Researcher: The surface this antibody Fv covers is a patch of helices, with neighbouring loops and a strand, on a YCII-related domain-containing protein from Actinomycetes.

The target sequence is: MSKTAAMAVFVVTYSYTADAEHRSAVRPVHREWLGTLPNLLVSGPTDADGAVLVFEGASAAEVDATVDQDPFVTDGSIVAERRTVGWTVVGGSLKDAFPTA

The starting binder is: VH: EVQLQESGPSLVKPSQTLSLTCSVTGDSIIFALRSWIRKFPGNKLEYMGYILSEKYTYYHPSLKSRISITRDTSKNQYYLQLNSVTTEDTATYYCASGILSVWGAGTTVTVSS VL: DIVLTQSPATLSVTPGDSVSLSCRASQSVGRNLHWYQQKSHESPRLLIKYTSQLLSGIPSRFSGSGSGTDFTLSINSVETEDFGMYFCQQHQSRLTTFGGGTKLEIK

Predicted starting complex, target first:
């Protein structure tokens, strides 16, 4: 019997560089890319020059590899810092919309 | 698995145009930023530029007057054109993708008479 | 241009030694600093992104630290496959730049 990896939830955060004009120019391609991702659960910009992206996946490494292809990331001068962390969803009205891990 | 492979001439004469192709397999080039980097003799790496779309490219300022990066999404290829080369353009040329996490094998181009 | 200065230029060590490689930026790059390894006749390999985030498949003996202008790549207990060139790279500006490299060689 082979071991099947459990699906978990991961939160990716971006902190943006100050070049908002450049970021706006790349945003259309970034949004098209987001639309191709079957494992993206929810995402959006923050009011602090950043973004949150929530994925399901087997590991942080798998999610990082997906995010490495984001036009905002590959550009080089848009995302100043990012993190991927596992997230245990334990409460809230949308709790049951997320996989349990 | 994403793979990149450079192809083109290994020898170019001064004043000619250097043209290279990057063939990409395992991923579509439509959505990802595609880069060219070169390594000079003596291990100096220089980022040359990228293409994100036909209307969105970025070039190293010192190359801006003579560089062009283009793509053909139907062939899943992107291209480097460097005009008016000199011996200072002798280098190993790489195509790369992502946050420079996937690189081609590199192709060495010598510019000499 | 943001200039990255790597030191030392060459570091000669015996397998099992622990080493640190330095990268200094001419202006702050925050944490947008990345480390590559390049062995003879191979393409560069990304080891660490955003100062300290180890890529999948990279041995845990590699680590990165720093912020702003001063950055360090550390290798605990160098193994024979670790010898080669190491480059730092910044992405804080539209023009990404690389350091001049540190050669890690066997003594």
């Amino acid at each position: 019997m082979s071991k099947t990896a459990a699906m978990a939830v991961f939160v990716v955060t971006y902190s943006y560089t100050a070049d908002a004009e450049h970021r706006s120019a790349v945003r259309p391609v970034h949004r098209e890319w987001l639309g191709t991702l079957p494992n993206l659960l929810v995402s959006g910009p923050t009011d602090a020059d950043g973004a949150v992206l929530v994925f399901e996946g087997a590991s942080a490494a798998e999610v990082d590899a997906t995010v490495d292809q984001d036009p905002f990331v590959t550009d080089g001068s848009i995302v100043a810092e990012r993190r991927t962390v596992g997230w245990t969803v334990v409460g809230g009205s949308l709790k049951d919309a997320f996989p349990t891990a | 698995e994403v793979q990149l492979q450079e192809s083109g001439p290994s020898l170019v004469k001064p004043s000619q145009t250097l043209s290279l192709t990057c063939s990409v397999t395992g991923d579509s080039i439509i959505f990802a930023l595609r880069s060219w980097i070169r390594k000079f003799p003596g291990n100096k790496l220089e980022y040359m530029g990228y293409i994100l779309s036909e209307k969105y490219t970025y070039y190293h300022p010192s190359l801006k007057s003579r560089i062009s990066i283009t793509r053909d999404t139907s062939k899943n290829q992107y291209y480097l054109q460097l005009n008016s080369v000199t011996t200072e353009d002798t280098a190993t040329y790489y195509c790369a993708s992502g946050i420079l996490s996937v690189w081609g094998a590199g192709t060495t181009v010598t510019v000499s008479s | 241009d943001i200039v990255l200065t790597q030191s030392p230029a060459t570091l000669s060590v015996t397998p099992g030694d622990s080493v640190s490689l330095s990268c200094r930026a001419s202006q702050s790059v925050g944490r947008n600093l990345h480390w590559y390894q390049q062995k003879s006749h191979e393409s560069p390999r990304l080891l660490i992104k955003y100062t300290s985030q180890l890529l999948s498949g990279i041995p845990s003996r590699f680590s990165g630290s720093g912020s702003g202008t001063d950055f360090t790549l550390s290798i605990n207990s160098v193994e024979t496959e670790d010898f080669g060139m190491y480059f730092c790279q910044q992405h804080q500006s539209r023009l990404t730049t690389f350091g001049g490299g540190t050669k890690l060689e066997i003594k």

Modeller: All structures and binding effects here come from prediction, not laboratory measurement. Numbering runs sequentially along each chain. Binder residues are marked heavy or light, and the rest belong to the target. The heavy chain covers the helical stretch from H22 to T36 and reaches D68 to D75, while the light chain mainly meets the G76 loop and the strand beyond it.

Researcher: Does light R94->G leave predicted binding unchanged?

Modeller: Yes, essentially. In CDR-L3, the arginine forms a salt bridge with D19 and rests against H22. Glycine gives up both, but the pose shifts and its backbone hydrogen-bonds to D75, which may compensate. The starting design remains the running best.

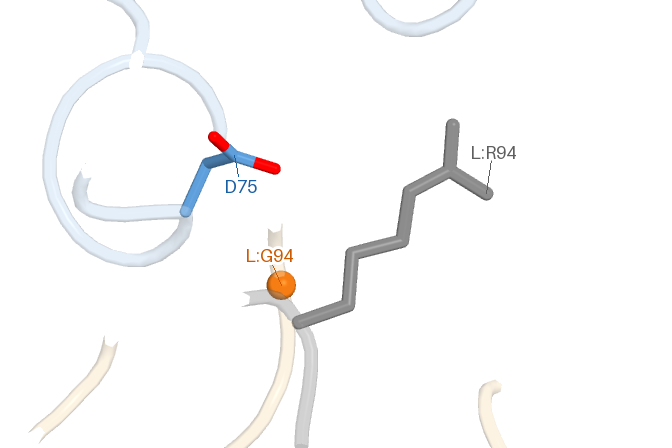
Light R94->G near D75, with the old binder laid onto the new pose, the old side chain in gray, the new residue in orange and the target in blue. Throughout, dashed lines are the polar contacts of just the one model drawn; the discussion ignores those that don't recur across predictions.

Researcher: What is the expected affinity change for light K49->Q?

Modeller: A large predicted decrease. This framework lysine pairs with the acidic D64 and D68, despite the like charge of R82 nearby. With neutral glutamine, the complex can no longer be placed reliably, suggesting that the positive charge helps anchor it. Lysine stays.

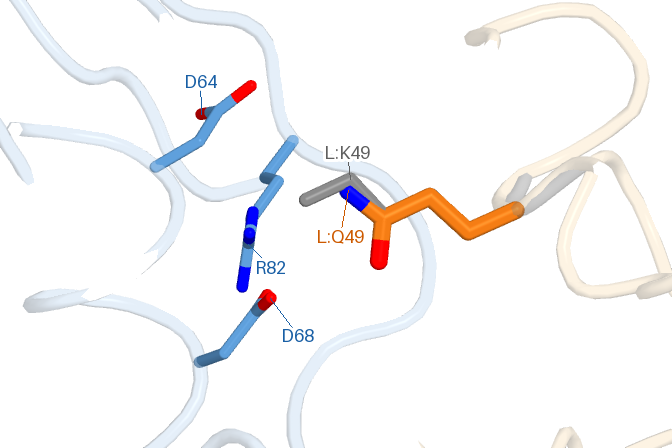
Light K49->Q laid onto the earlier pose, with D64, D68 and R82.

Researcher: Can you tell me how binding shifts, if at all, with heavy I30->P?

Modeller: It is predicted to shift upward. The CDR-H1 isoleucine has no consistent contact, and proline only grazes E32. Meanwhile light R31 loses E81, light N32 loses the V79 backbone and light K49 loses D64. The contacts don't explain the gain, though proline may stiffen the loop in a useful shape. This becomes the running best.

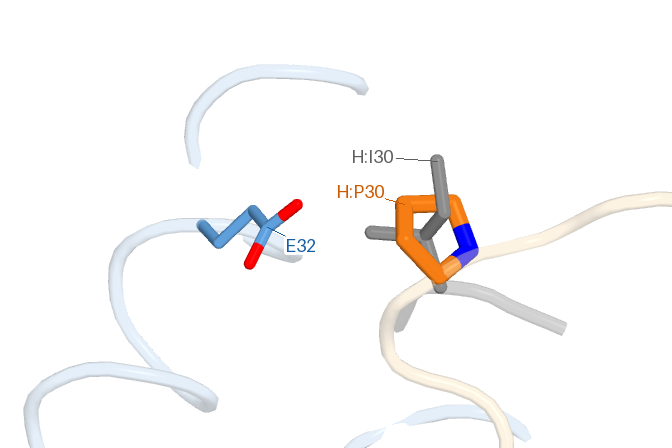
Heavy I30->P beside E32.

Researcher: Does heavy L52->V leave modelled binding unchanged?

Modeller: Yes, more or less. The CDR-H2 leucine sits against a hydrophobic patch of V26, V29 and P71, whereas the shorter valine just brushes V29. Heavy F31 now meets V29, and heavy Y56 and light R94 make polar contacts with D75, perhaps offsetting the loss. Leucine is kept.

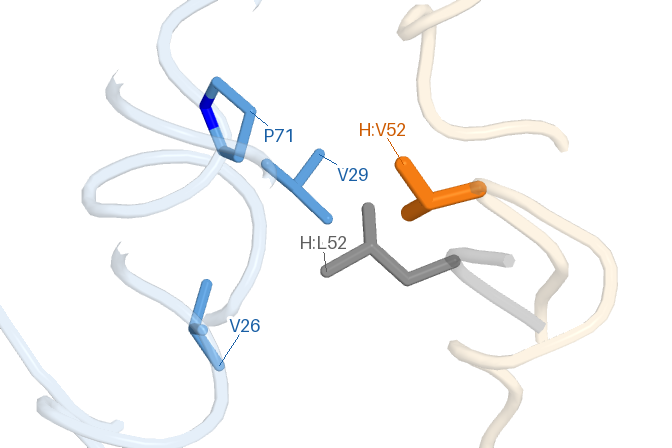
Heavy L52->V with V26, V29 and P71.

Researcher: What affinity change is expected for heavy I99->V?

Modeller: A predicted decrease. In the running best, this CDR-H3 isoleucine lies against D68 and T74. Valine keeps both and adds V73, while light R31 and light N32 recover their strand contacts. The contacts offer no clear reason for the drop, but isoleucine stays.

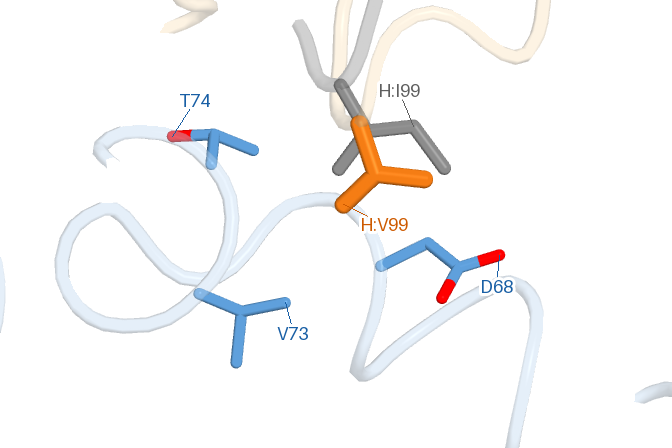
Heavy I99->V with D68, V73 and T74.

Researcher: How does binding shift, if at all, with light Q92->R?

Modeller: Upward, in the prediction. The CDR-L3 glutamine only skims G76, S77 and A80, while arginine settles against A80. No salt bridge appears, so the benefit plausibly comes from packing by the longer side chain. The substitution joins heavy P30 in the running best.

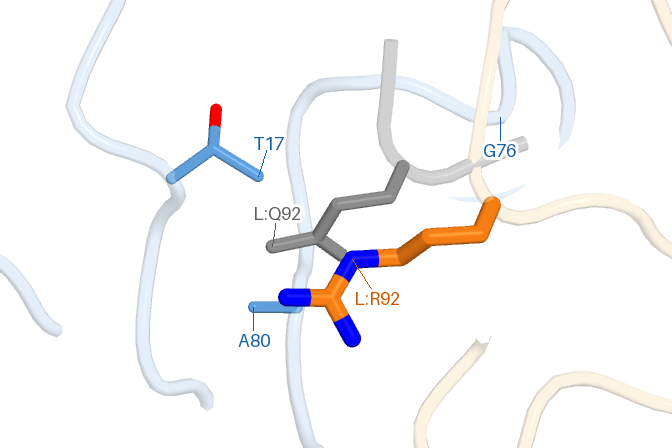
Light Q92->R with T17, G76 and A80.

Researcher: Does heavy Y56->L leave predicted binding unchanged?

Modeller: No, predicted binding goes up. The CDR-H2 tyrosine hydrogen-bonds to H22 and leans on H22 and V26. Leucine instead covers A25 and V26, a good match for an aliphatic side chain. Light R94 gains a hydrogen bond to H22 and regains its D19 salt bridge, and light K49 is no longer close to R82. The smaller residue may leave H22 more available to the light chain. This design is the new running best.

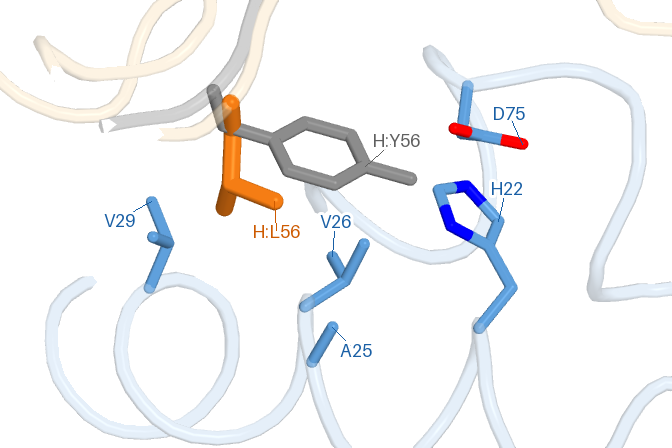
Heavy Y56->L with H22, A25, V26, V29 and D75.

Researcher: What is the expected affinity change for heavy G98->L?

Modeller: A decrease is predicted. The CDR-H3 glycine makes only glancing contact with T74. Leucine reaches Q69, but light Y50 loses its hydrogen bond to R82. The added bulk may disturb the loop or the seating of the light chain, and glycine is retained.

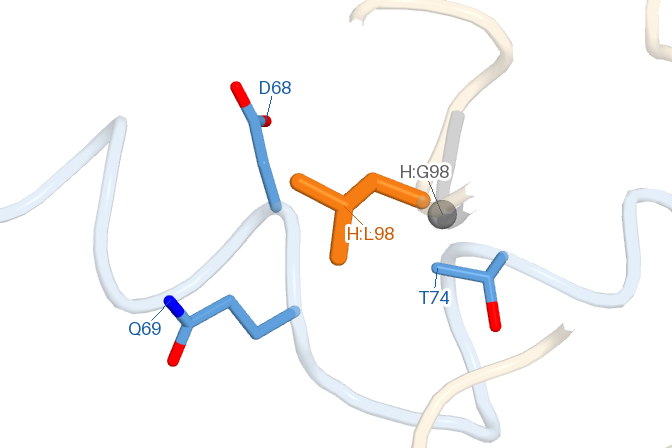
Heavy G98->L with D68, Q69 and T74.

Researcher: Could you tell me whether binding shifts with heavy S53->L?

Modeller: It shifts sharply downward in the prediction. The CDR-H2 serine has no lasting contact. Leucine finds V29, and light H91 picks up D75, but heavy L56 comes off A25 and V26 and light R94 loses its bridge to D19. The new packing seems to displace more valuable contacts, so serine stays.

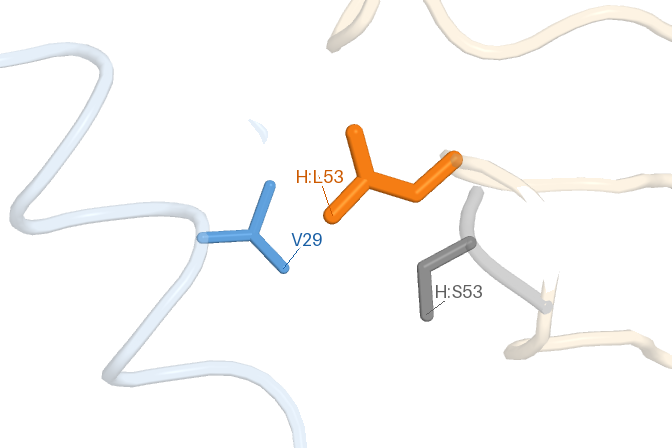
Heavy S53->L beside V29.

Researcher: Does heavy L33->S leave computed binding unchanged?

Modeller: No, computed binding falls steeply. Both residues touch T74 from CDR-H1, but serine is small and polar and probably fills the space poorly. Light R94 also loses its hydrogen bond to H22, and light K49 is again near R82. The running best keeps leucine.

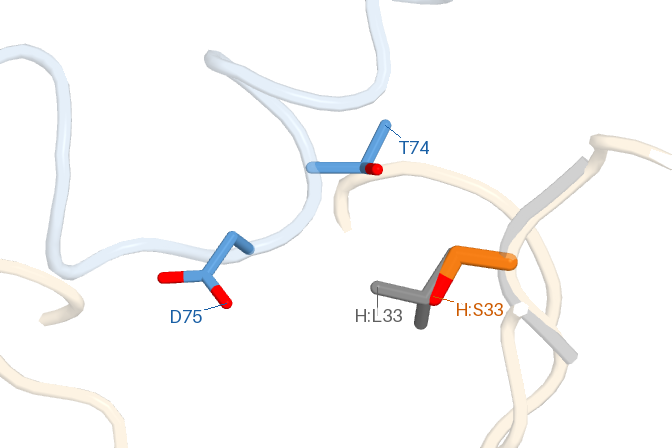
Heavy L33->S with T74 and D75.

Researcher: What affinity change is expected for light R94->S?

Modeller: A large predicted decrease. The arginine now bridges to D19, hydrogen-bonds to H22 and lies against H22 and D75. Serine trades all that for a hydrogen bond to S77, and light K49 ends up near R82. Serine presumably lacks the reach and charge, without the backbone bonding to D75 that glycine finds in the starting design. Arginine stays.

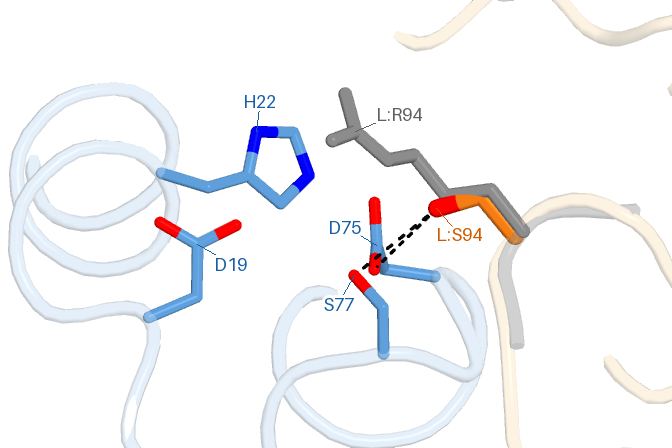
Light R94->S with D19, H22, D75 and S77.

Researcher: And how does binding shift, if at all, with light R94->Y?

Modeller: It is predicted to shift far downward. Tyrosine is big enough to rest on H22 and S77, but it replaces neither the D19 salt bridge nor the H22 hydrogen bond. Bulk alone appears insufficient between the acidic D19 and D75, and the running best is unchanged.

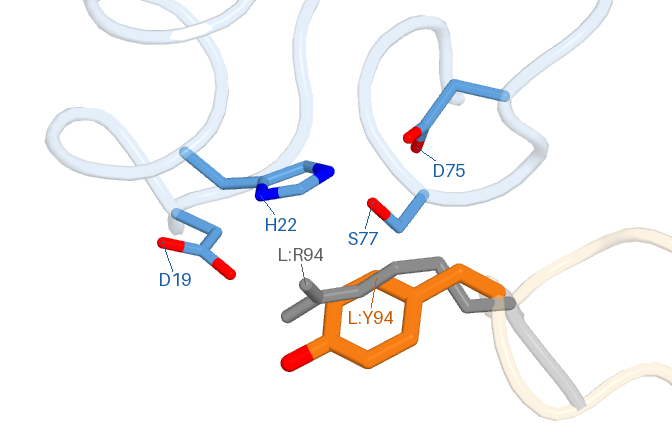
Light R94->Y with D19, H22, D75 and S77.

Researcher: Does light R92->F leave predicted binding unchanged?

Modeller: Yes, about unchanged. Phenylalanine lies against A80 as arginine does. That supports the inference that this position benefits from covering A80 and needs no positive charge. With no clear gain, arginine is kept.

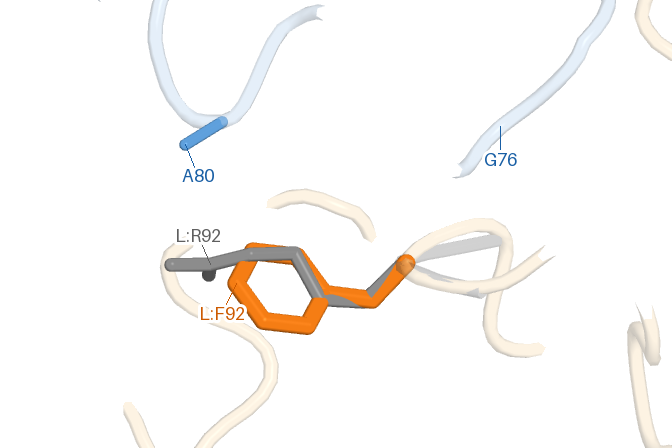
Light R92->F with G76 and A80.

Researcher: What is the expected affinity change for heavy L52->G?

Modeller: A predicted decrease. Leucine's packing on V26, V29 and P71 dwindles to a faint touch on V29. Heavy L33 picks up P71 and D75, and heavy L56 exchanges A25 for V29, but heavy I99 loses T74. Since valine is tolerated in an earlier design, neighbours seem able to make up for a shorter side chain but not a missing one. Leucine stays.

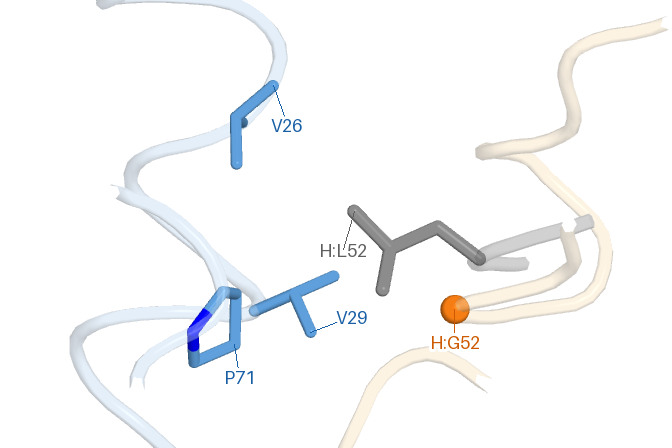
Heavy L52->G with V26, V29 and P71.

Researcher: Can you say how binding shifts, if at all, with light Y50->F?

Modeller: It shows no real predicted shift. The CDR-L2 tyrosine hydrogen-bonds to R82 and rests against it. Phenylalanine, lacking the hydroxyl, only brushes D68, V73 and R82, while light H91 gains contact with D75. The hydrogen bond looks dispensable, so its loss alone probably doesn't explain the result for heavy G98->L. Tyrosine is retained.

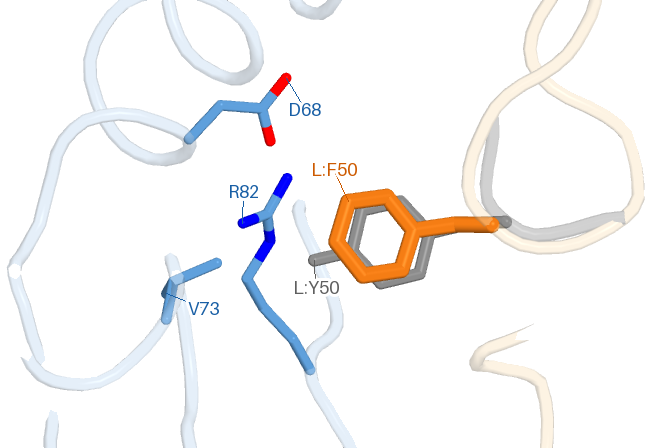
Light Y50->F with D68, V73 and R82.

Researcher: Does heavy L56->P leave modelled binding unchanged?

Modeller: No, modelled binding goes down a long way. Leucine's packing on A25 and V26 gives way to slight contact with those residues and H22. Heavy F31 gains V29, and light Y50 loses its bond to R82. Proline probably reaches too little of the helix and may distort CDR-H2, so leucine stays.

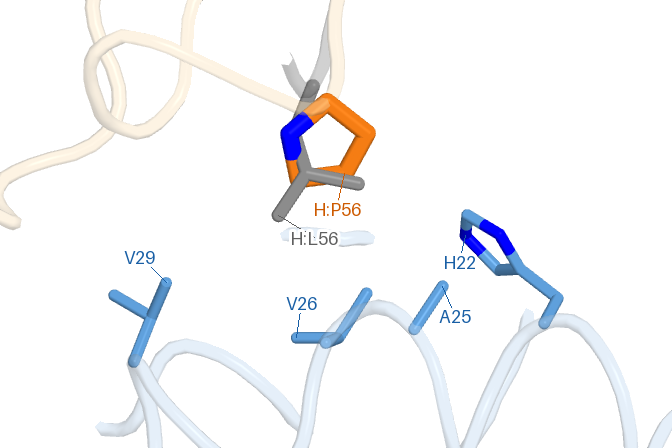
Heavy L56->P with H22, A25, V26 and V29.

Researcher: What affinity change is expected for light H91->R?

Modeller: A decrease, as predicted. The CDR-L3 histidine hydrogen-bonds to the T74 backbone and nestles against T74 and G76. Arginine bonds to the backbones of V73 and T74 but leaves G76. Light R92 loses A80, light S93 loses its backbone bond to G76, light Y50 loses its bond to R82, and light K49 is near R82 again. The longer side chain seems to unseat its neighbours, and histidine is kept.

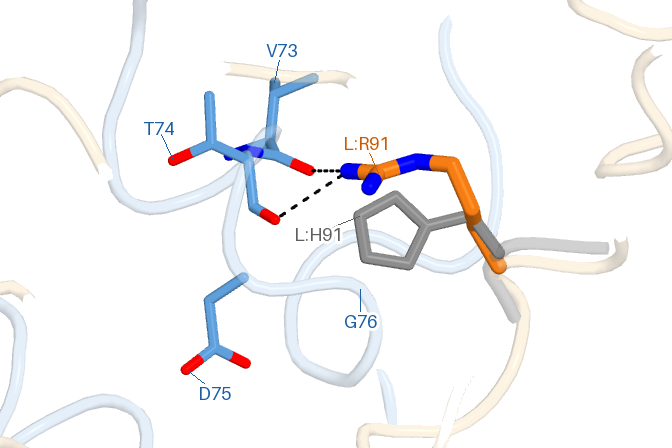
Light H91->R with V73, T74, D75 and G76.

Researcher: Which design is best overall?

Modeller: The one carrying heavy I30->P, light Q92->R and heavy Y56->L. It is predicted to bind far better than the starting design, with a confidently modelled interface.

Its sequence is: VH: EVQLQESGPSLVKPSQTLSLTCSVTGDSIPFALRSWIRKFPGNKLEYMGYILSEKLTYYHPSLKSRISITRDTSKNQYYLQLNSVTTEDTATYYCASGILSVWGAGTTVTVSS VL: DIVLTQSPATLSVTPGDSVSLSCRASQSVGRNLHWYQQKSHESPRLLIKYTSQLLSGIPSRFSGSGSGTDFTLSINSVETEDFGMYFCQQHRSRLTTFGGGTKLEIK

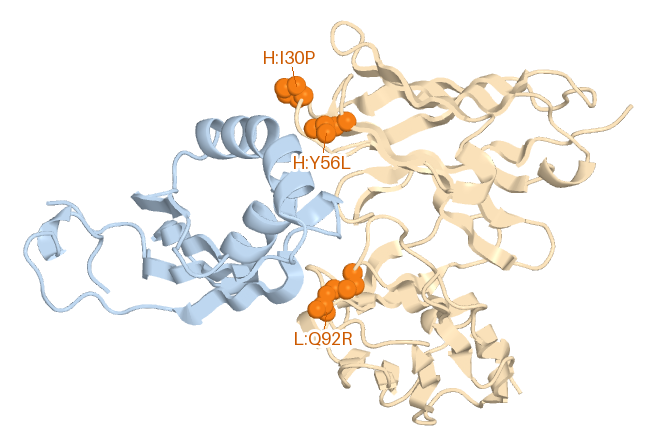
The whole final complex, with the target in pale blue, the binder in pale orange and the side chains that differ from the start as orange spheres.

Researcher: What does this target want from a binder?

Modeller: On the heavy chain, the predictions favor hydrophobic cover for the helices: heavy L56 on A25 and V26, leucine or valine at heavy 52 near V29, heavy L33 on T74, and heavy I99 on D68 and T74. Proline is favored at heavy 30. Heavy F31 on E32, W33 and T36 and heavy Y50 bonded to D75 also belong to the interface, though neither is varied here.

On the light chain, they favor positive charges facing acidic residues, with light K49 at D68 and light R94 at D19. They also favor compact light H91 against T74 and G76, arginine or phenylalanine at light 92 over A80, and tyrosine or phenylalanine at light 50 near R82.

They argue against adding leucine at heavy 53 or 98, trimming heavy 33 to serine, heavy 52 to glycine or heavy 99 to valine, and placing proline at heavy 56. The same goes for glutamine at light 49, arginine at light 91, and serine or tyrosine at light 94. A new contact seems worth having only when the contacts that matter around it survive.